The target is a MarR-family DNA-binding transcriptional regulator from Tsukamurella, or possibly one domain of it. Its site is mostly helical and combines a nonpolar surface with charged and polar side chains. The binder is a 72-residue minibinder.

Target sequence: MARGQSTATDSLAIVDPGPDARIHLLARRVGVLVADLLLDEVHQYDPRLRTGHMRVLALIESSPVRIVDVAAQLGTTKQTVAPTVDELVSWGFVARAVDENDRRARILTLTPAGEELTEAMLGRSIALDEEWGRLLGADVEVCRSALWRIIESQRAPRDREVS

Starting binder: MTTEEKLEKAERFSQIIILALTVFDDADSAAAQAALIQHALQMVLDHVQREYPDDPELMRRLRAVVDRQTGQ

Here is the predicted structure of the unmutated complex.
């Protein structure tokens, strides 16, 4: 991409692989694109939301959990997760409540706004897959098969056998 | 709710977990990411078992869905 004077800083280079790039660079770029598109959807609800918030919301969505359970699921500490939870509570996506089975415990649940947010993210993902299905037409199944063959080729032999 | 409605709801939970933990991945490796996702999906299965203990068909179908989603 050229524009008059050629300076790296002036062009604000965003490395975007071209159509002849290695397959793995294209695949990684698609993954980044998906993350950007899902965050764009989420930002329609609140532009302060970041990837860490969405990971926490997803874990709370599935069942009432305590903050230590969220931290364990993310492989980190309560101290690390707490600021993210505090923000989500403050912004109205998460509520704290008393556990009915252990009144000394606090559980985390999604508010209606939090539920709407995670459903919107899922809906956008589904819509995106449908859009790409229309874009690719018959090539969808070729693409899916090719990606799976690559993934399968790197699994341990035992994992690749049909059970 | 019907078994089908329960399954659809639980499947959406598993899809949200997989989507969030895959797309917004912070894990050190593919193996670490897979372990986190599998542990989180097991929480969904445990929750469904507690909520609907009298619906073994639901549990069987949900297990199959989760296995397909994770390549098990």
């Amino acid at each position: 991409m050229a524009r008059g004077q050629s300076t790296a800083t002036d062009s604000l280079a965003i490395v975007d692989p071209g159509p002849d790039a290695r397959i793995h660079l294209l695949a990684r770029r698609v993954g980044v694109l998906v993350a950007d598109l899902l965050l764009d959807e989420v930002h329609q609800y609140d532009p302060r939301l970041r990837t860490g918030h969405m990971r926490v919301l997803a874990l709370i969505e599935s069942s009432p959990v305590r903050i230590v359970d969220v931290a364990a699921q993310l492989g980190t500490t309560k101290q690390t997760v707490a600021p993210t939870v505090d923000e989500l509570v403050s912004w109205g996506f998460v509520a704290r409540a008393v556990d009915e089975n252990d009144r000394r415990a606090r559980i985390l649940t999604l508010t209606p706004a939090g539920e709407e947010l995670t459903e919107a993210m899922l809906g956008r993902s589904i819509a995106l897959d449908e859009e790409w299905g229309r874009l690719l037409g018959a090539d969808v199944e070729v693409c899916r098969s090719a990606l799976w063959r690559i993934i399968e080729s790197q699994r341990a032999p035992r994992d690749r056998e049909v059970s | 709710m019907t078994t089908e409605e329960k399954l659809e709801k639980a499947e959406r939970f598993s899809q949200i977990i997989i989507l969030a933990l895959t797309v917004f991945d912070d894990a050190d490796s593919a193996a670490a990411q897979a372990a986190l996702i599998q542990h989180a999906l097991q929480m969904v299965l445990d929750h469904v078992q507690r909520e609907y203990p009298d619906d073994p068909e639901l549990m069987r179908r949900l297990r199959a869905v989760v296995d397909r989603q994770t390549g098990q």

Every structure here, and every gain, loss or lack of change, is a computational estimate rather than a measurement.

In the starting design, binder helix 1 lies against target Leu38, Met54, Met121 and Leu122, while helix 2 meets target Ser63, Gln73 and Leu74. Each variant makes one or two replacements in the current lead, the best binder so far.

The A20W variant is a poorer predicted binder than the start. Binder Ala20, in helix 1, only grazes target Met54, Arg55, Ala58 and Met121. With tryptophan there, the binder cannot be placed reliably, perhaps because the rigid double ring is too large for the space.

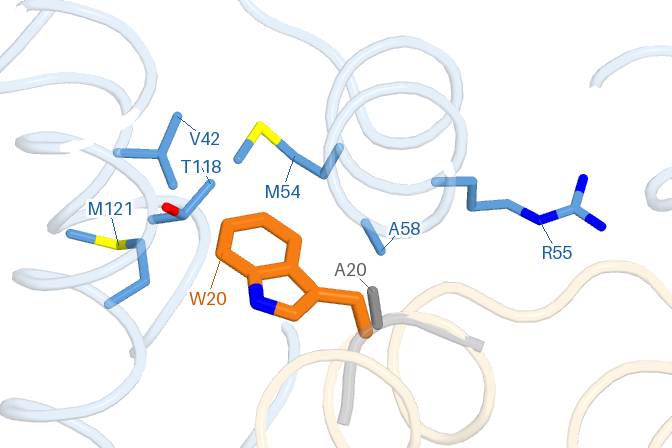
A20W is shown with the old side chain in gray, the new one in orange and target residues, including Met54, Arg55, Ala58 and Met121, in blue. In every panel, a dashed line is a polar contact in that particular model; a bond that most other predictions lack is treated as absent in the text.

With A20Q, computed binding is about unchanged. The glutamine hydrogen-bonds to the backbone of target Met54 and rests against Ala58. Nearby contacts shift both ways, which may cancel any benefit: binder Leu21 gains target Ala58, for example, while binder Leu19 loses target Leu122.

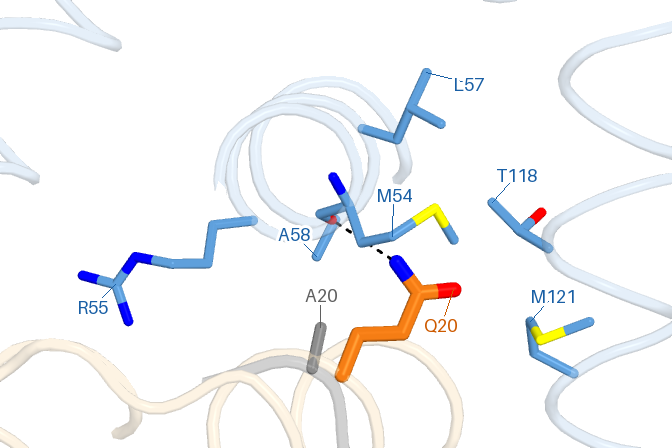
A20Q is shown near target Met54, Arg55, Ala58 and Met121.

For D26E and A40V together, the predicted effect is negative. In the current lead, binder loop residue Asp26 forms a salt bridge with target Arg55, and Ala40 in binder helix 2 has a backbone hydrogen bond to target Gln73. The variant yields no dependable binding geometry, and neither replacement can be singled out. The start remains the current lead.

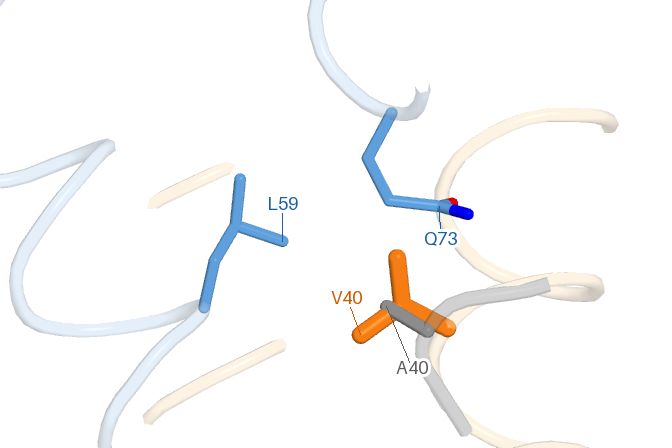
The A40V replacement appears with target Leu59 and Gln73.

D25G makes computed binding go up, and this variant becomes the current lead. Binder Asp25, in the loop, has no consistent target contact. The glycine merely brushes target Arg55, and binder Phe24 loses its packing against that arginine, so the contacts do not explain the gain. Glycine may allow a more favorable loop conformation.

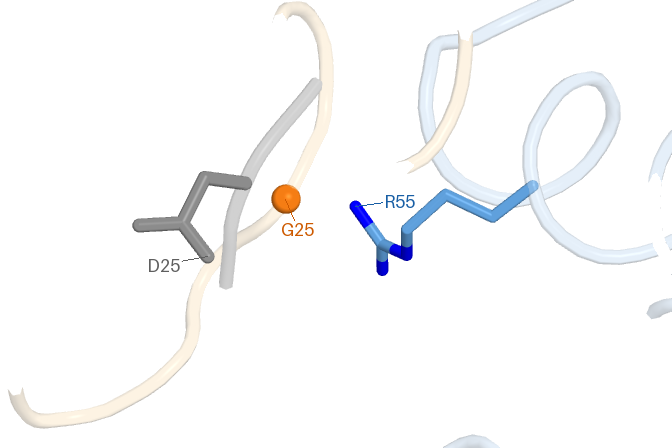
D25G is drawn beside target Arg55.

With F24T, the modelled interface deteriorates sharply. The ring of binder Phe24, at the end of helix 1, sits among target Ala35, Leu38, Leu39, Thr51, Met54 and Met121. The variant has no reliable placement, probably because small, polar threonine cannot fill this largely hydrophobic pocket.

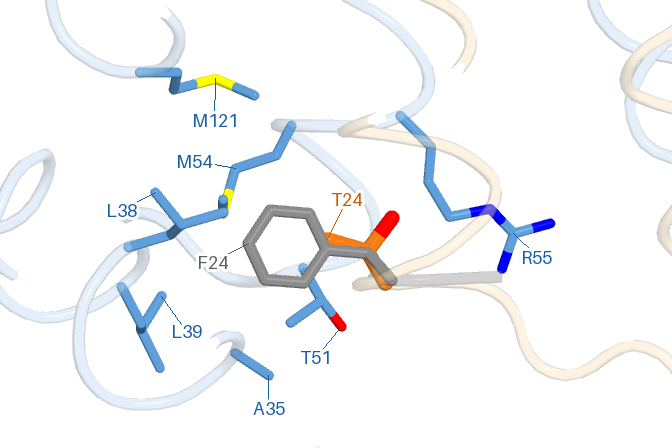
F24T is shown among target residues including Leu38, Leu39, Met54 and Met121.

The predicted effect of D26G is neutral, and the current lead stands. The binder loop trades its salt bridge with target Arg55 for a glancing contact, while packing elsewhere is both gained and lost. The salt bridge appears dispensable, as can happen when water competes for the charges.

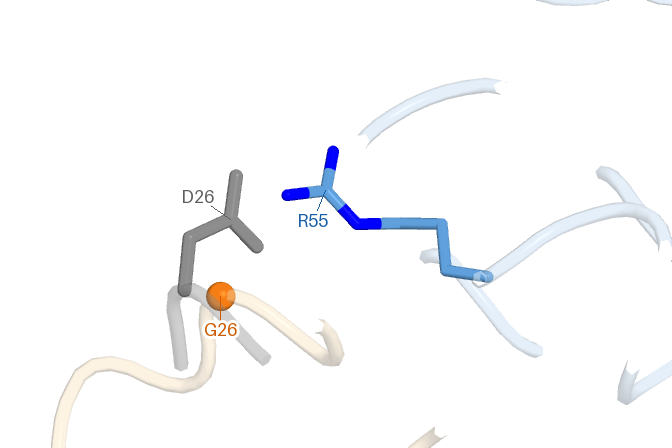
D26G appears next to target Arg55.

I16R gives a much poorer predicted binder. Binder Ile16, in helix 1, lies against target Ala58, Glu61, Thr118 and Leu122. Arginine adds salt bridges to target Glu61 and Glu119 and a hydrogen bond to Thr118. These look attractive, but they may not repay the cost of partly burying a charge where a compact hydrophobic side chain fits.

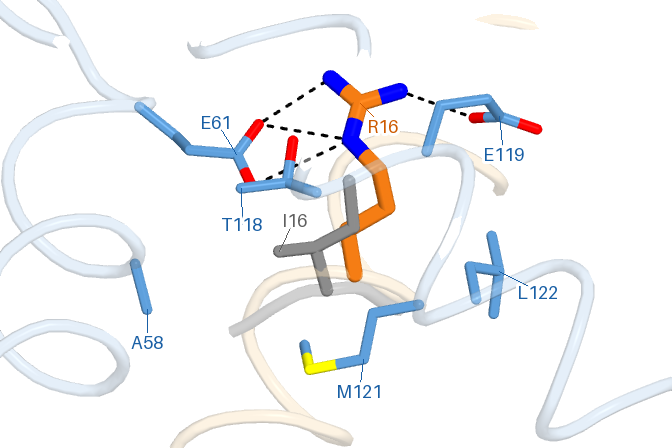
I16R is shown with target Glu61, Thr118, Glu119 and Leu122.

R12M leaves computed binding about level and is not kept. Arg12, in binder helix 1, pairs with target Glu119 and touches Leu122, whereas methionine simply leans on Glu119. This salt bridge, too, seems to offer little net advantage.

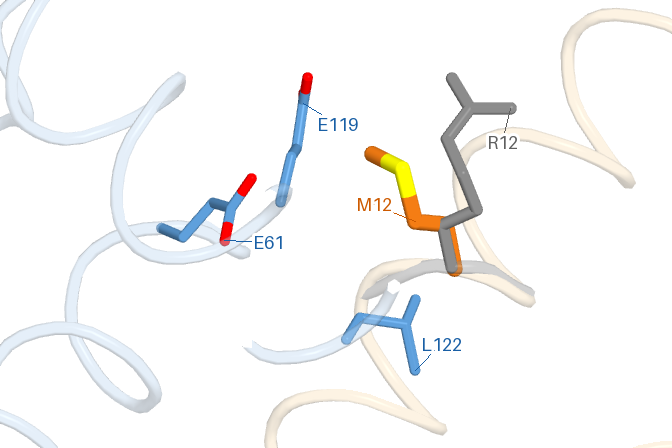
R12M is drawn with target Glu61, Glu119 and Leu122.

With V44H, the modelled interface improves. Val44, in binder helix 2, rests against target Ser62. Histidine keeps that contact, and the two backbones now share a hydrogen bond. Because that bond does not use the histidine ring, and helix 1 contacts also shift, the gain may reflect a slightly different seating of the binder. The current lead now carries D25G and V44H.

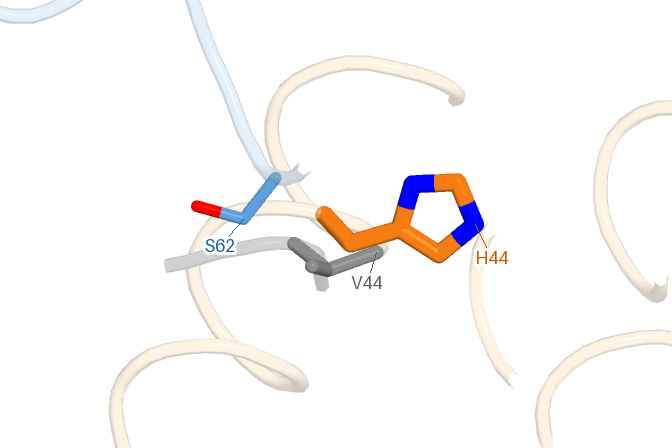
V44H is shown beside target Ser62.

Q15L sends computed binding down. At this position in binder helix 1, both glutamine and leucine contact target Leu122, so the contacts offer no explanation. A hydrophobic neighbor does not guarantee that a hydrophobic replacement helps.

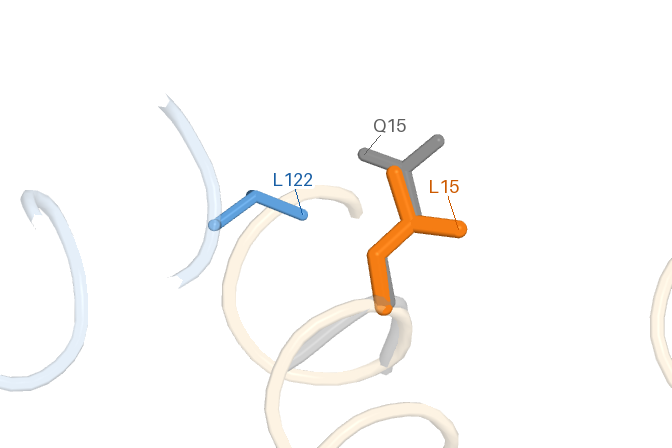
Q15L appears with target Leu122.

Combining L36Q and A40I has a neutral predicted effect, and neither is retained. In binder helix 2, Gln36 replaces leucine's packing against target Gln73 with a hydrogen bond to its backbone. Binder Ile40 settles against target Leu59 and Gln73, which alanine hardly reaches. Losses elsewhere, such as that between binder Met43 and target Val65, may offset these additions.

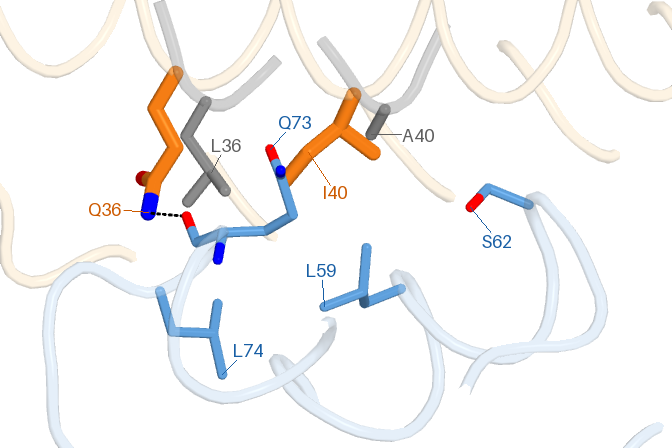
L36Q and A40I are shown with target Leu59, Ser62, Gln73 and Leu74.

The A20L variant is about as good a predicted binder as the current lead, so Ala20 stays. Leucine makes fuller contact with target Ala58, Thr118 and Met121, but binder Leu19 loses target Leu122 and binder Phe24 loses target Ala35. The position seems to accept flexible, medium-sized leucine or glutamine without rewarding them, while tryptophan exceeds its capacity.

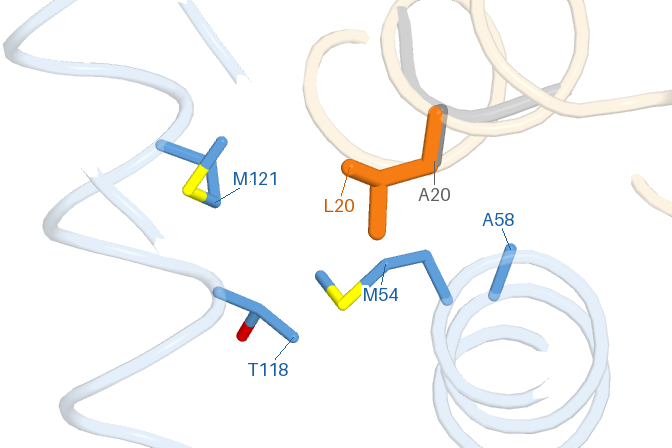
A20L is drawn among target Met54, Ala58, Thr118 and Met121.

For L19K, the predicted effect is strongly negative. Binder Leu19, in helix 1, nestles among target Leu38, Met121, Leu122 and Ser125. With lysine, no trustworthy bound arrangement emerges, probably because this mostly nonpolar patch cannot compensate a buried charge.

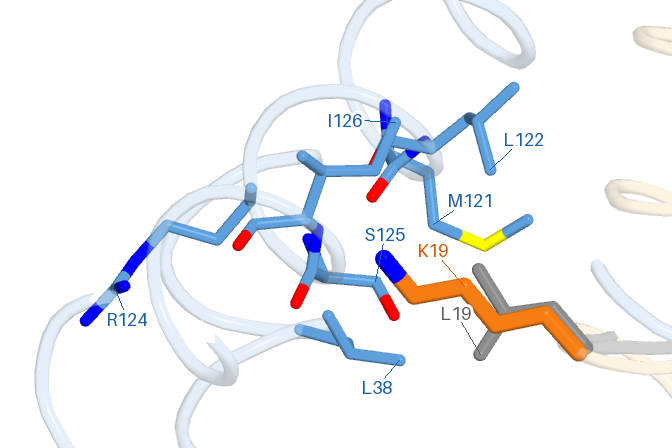
The L19K variant is laid onto the earlier design's pose, near target Leu38, Met121, Leu122 and Ser125.

With F13Y and M43Q, the modelled interface neither improves nor deteriorates appreciably. Tyr13 in binder helix 1 contacts target Glu61, as phenylalanine does. In binder helix 2, Gln43 exchanges methionine's packing against target Ser63, Val65 and Gln73 for a hydrogen bond to Gln73. The more polar pair is tolerated but not carried forward.

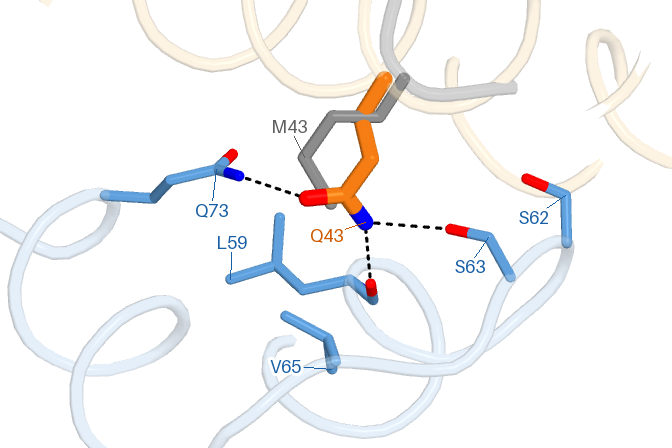
M43Q is shown near target Ser63, Val65 and Gln73.

Computed binding goes down steeply with I16P. Binder Ile16 contacts target Glu61, Thr118, Glu119 and Leu122, and proline retains only Leu122. Proline also lacks the backbone hydrogen needed for helical bonding and may distort helix 1. Together with the arginine result, this suggests a need for a nonpolar side chain compatible with a helix.

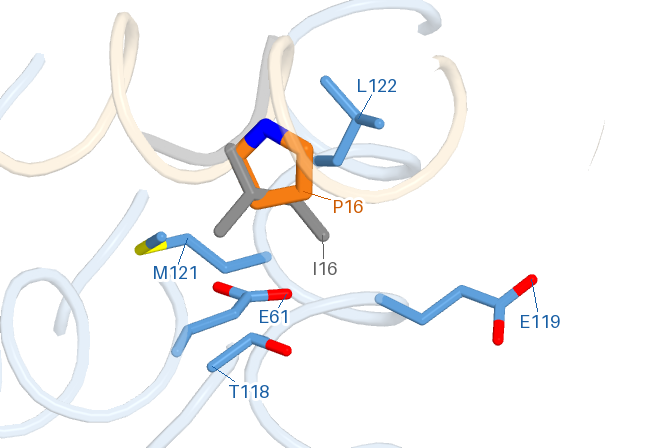
I16P appears with target Glu61, Thr118, Glu119 and Leu122.

D26G with H39S yields a better predicted binder, and both replacements enter the current lead. Binder Asp26 has no persistent target contact by this stage, and glycine only skims target Arg55. In binder helix 2, Ser39 hydrogen-bonds to target Gln73, which histidine scarcely meets, and binder Ala40 gains a backbone hydrogen bond to target Ser62. The neutral result for D26G alone points toward Ser39, but it comes from an earlier lead, so the credit stays with the pair.

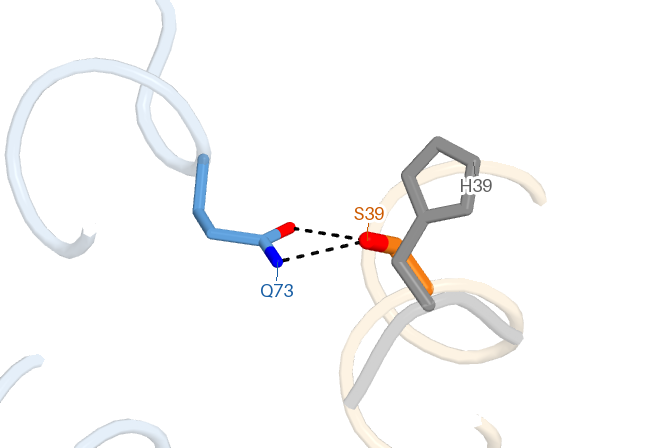
H39S is drawn beside target Gln73.

The best design overall carries D25G, D26G, H39S and V44H. It is a far better predicted binder than the start, and its interface is modelled with confidence.

Final binder: MTTEEKLEKAERFSQIIILALTVFGGADSAAAQAALIQSALQMHLDHVQREYPDDPELMRRLRAVVDRQTGQ

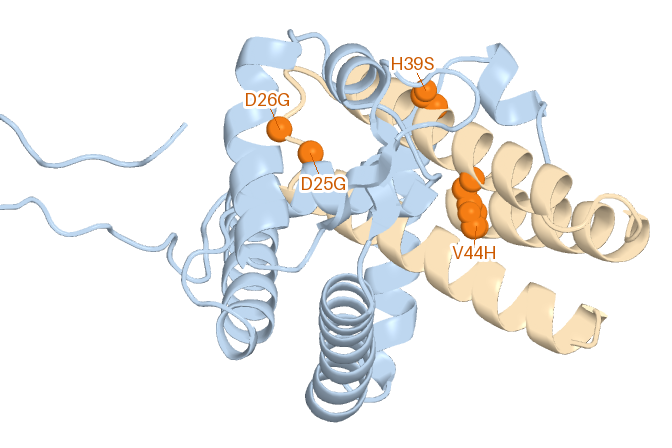
The whole final complex is shown with the target in pale blue, the binder in pale orange and the side chains that differ from the start as orange spheres.

For this target, the predictions favor a hydrophobic face on binder helix 1, built on Ile16, Leu19 and Phe24. Position 16 suits a compact nonpolar side chain against target Thr118 and Leu122. Position 19 suits an aliphatic one among target Leu38, Met121 and Leu122, and position 24 a large aromatic ring in the pocket around target Leu39 and Met54.

On binder helix 2, the favored design has His44 against target Ser62 and a small polar Ser39 bonded to target Gln73. In the binder loop, the predictions favor glycine at 25, and at 26 in combination with Ser39. The salt bridges from binder positions 12 and 26 each appear optional.

The predictions argue most strongly against arginine or proline at binder position 16, lysine at 19 and threonine at 24. They also disfavor tryptophan at 20, leucine at 15, and D26E combined with A40V. Extra contacts alone do not reliably raise computed binding, so preserving the hydrophobic face comes first.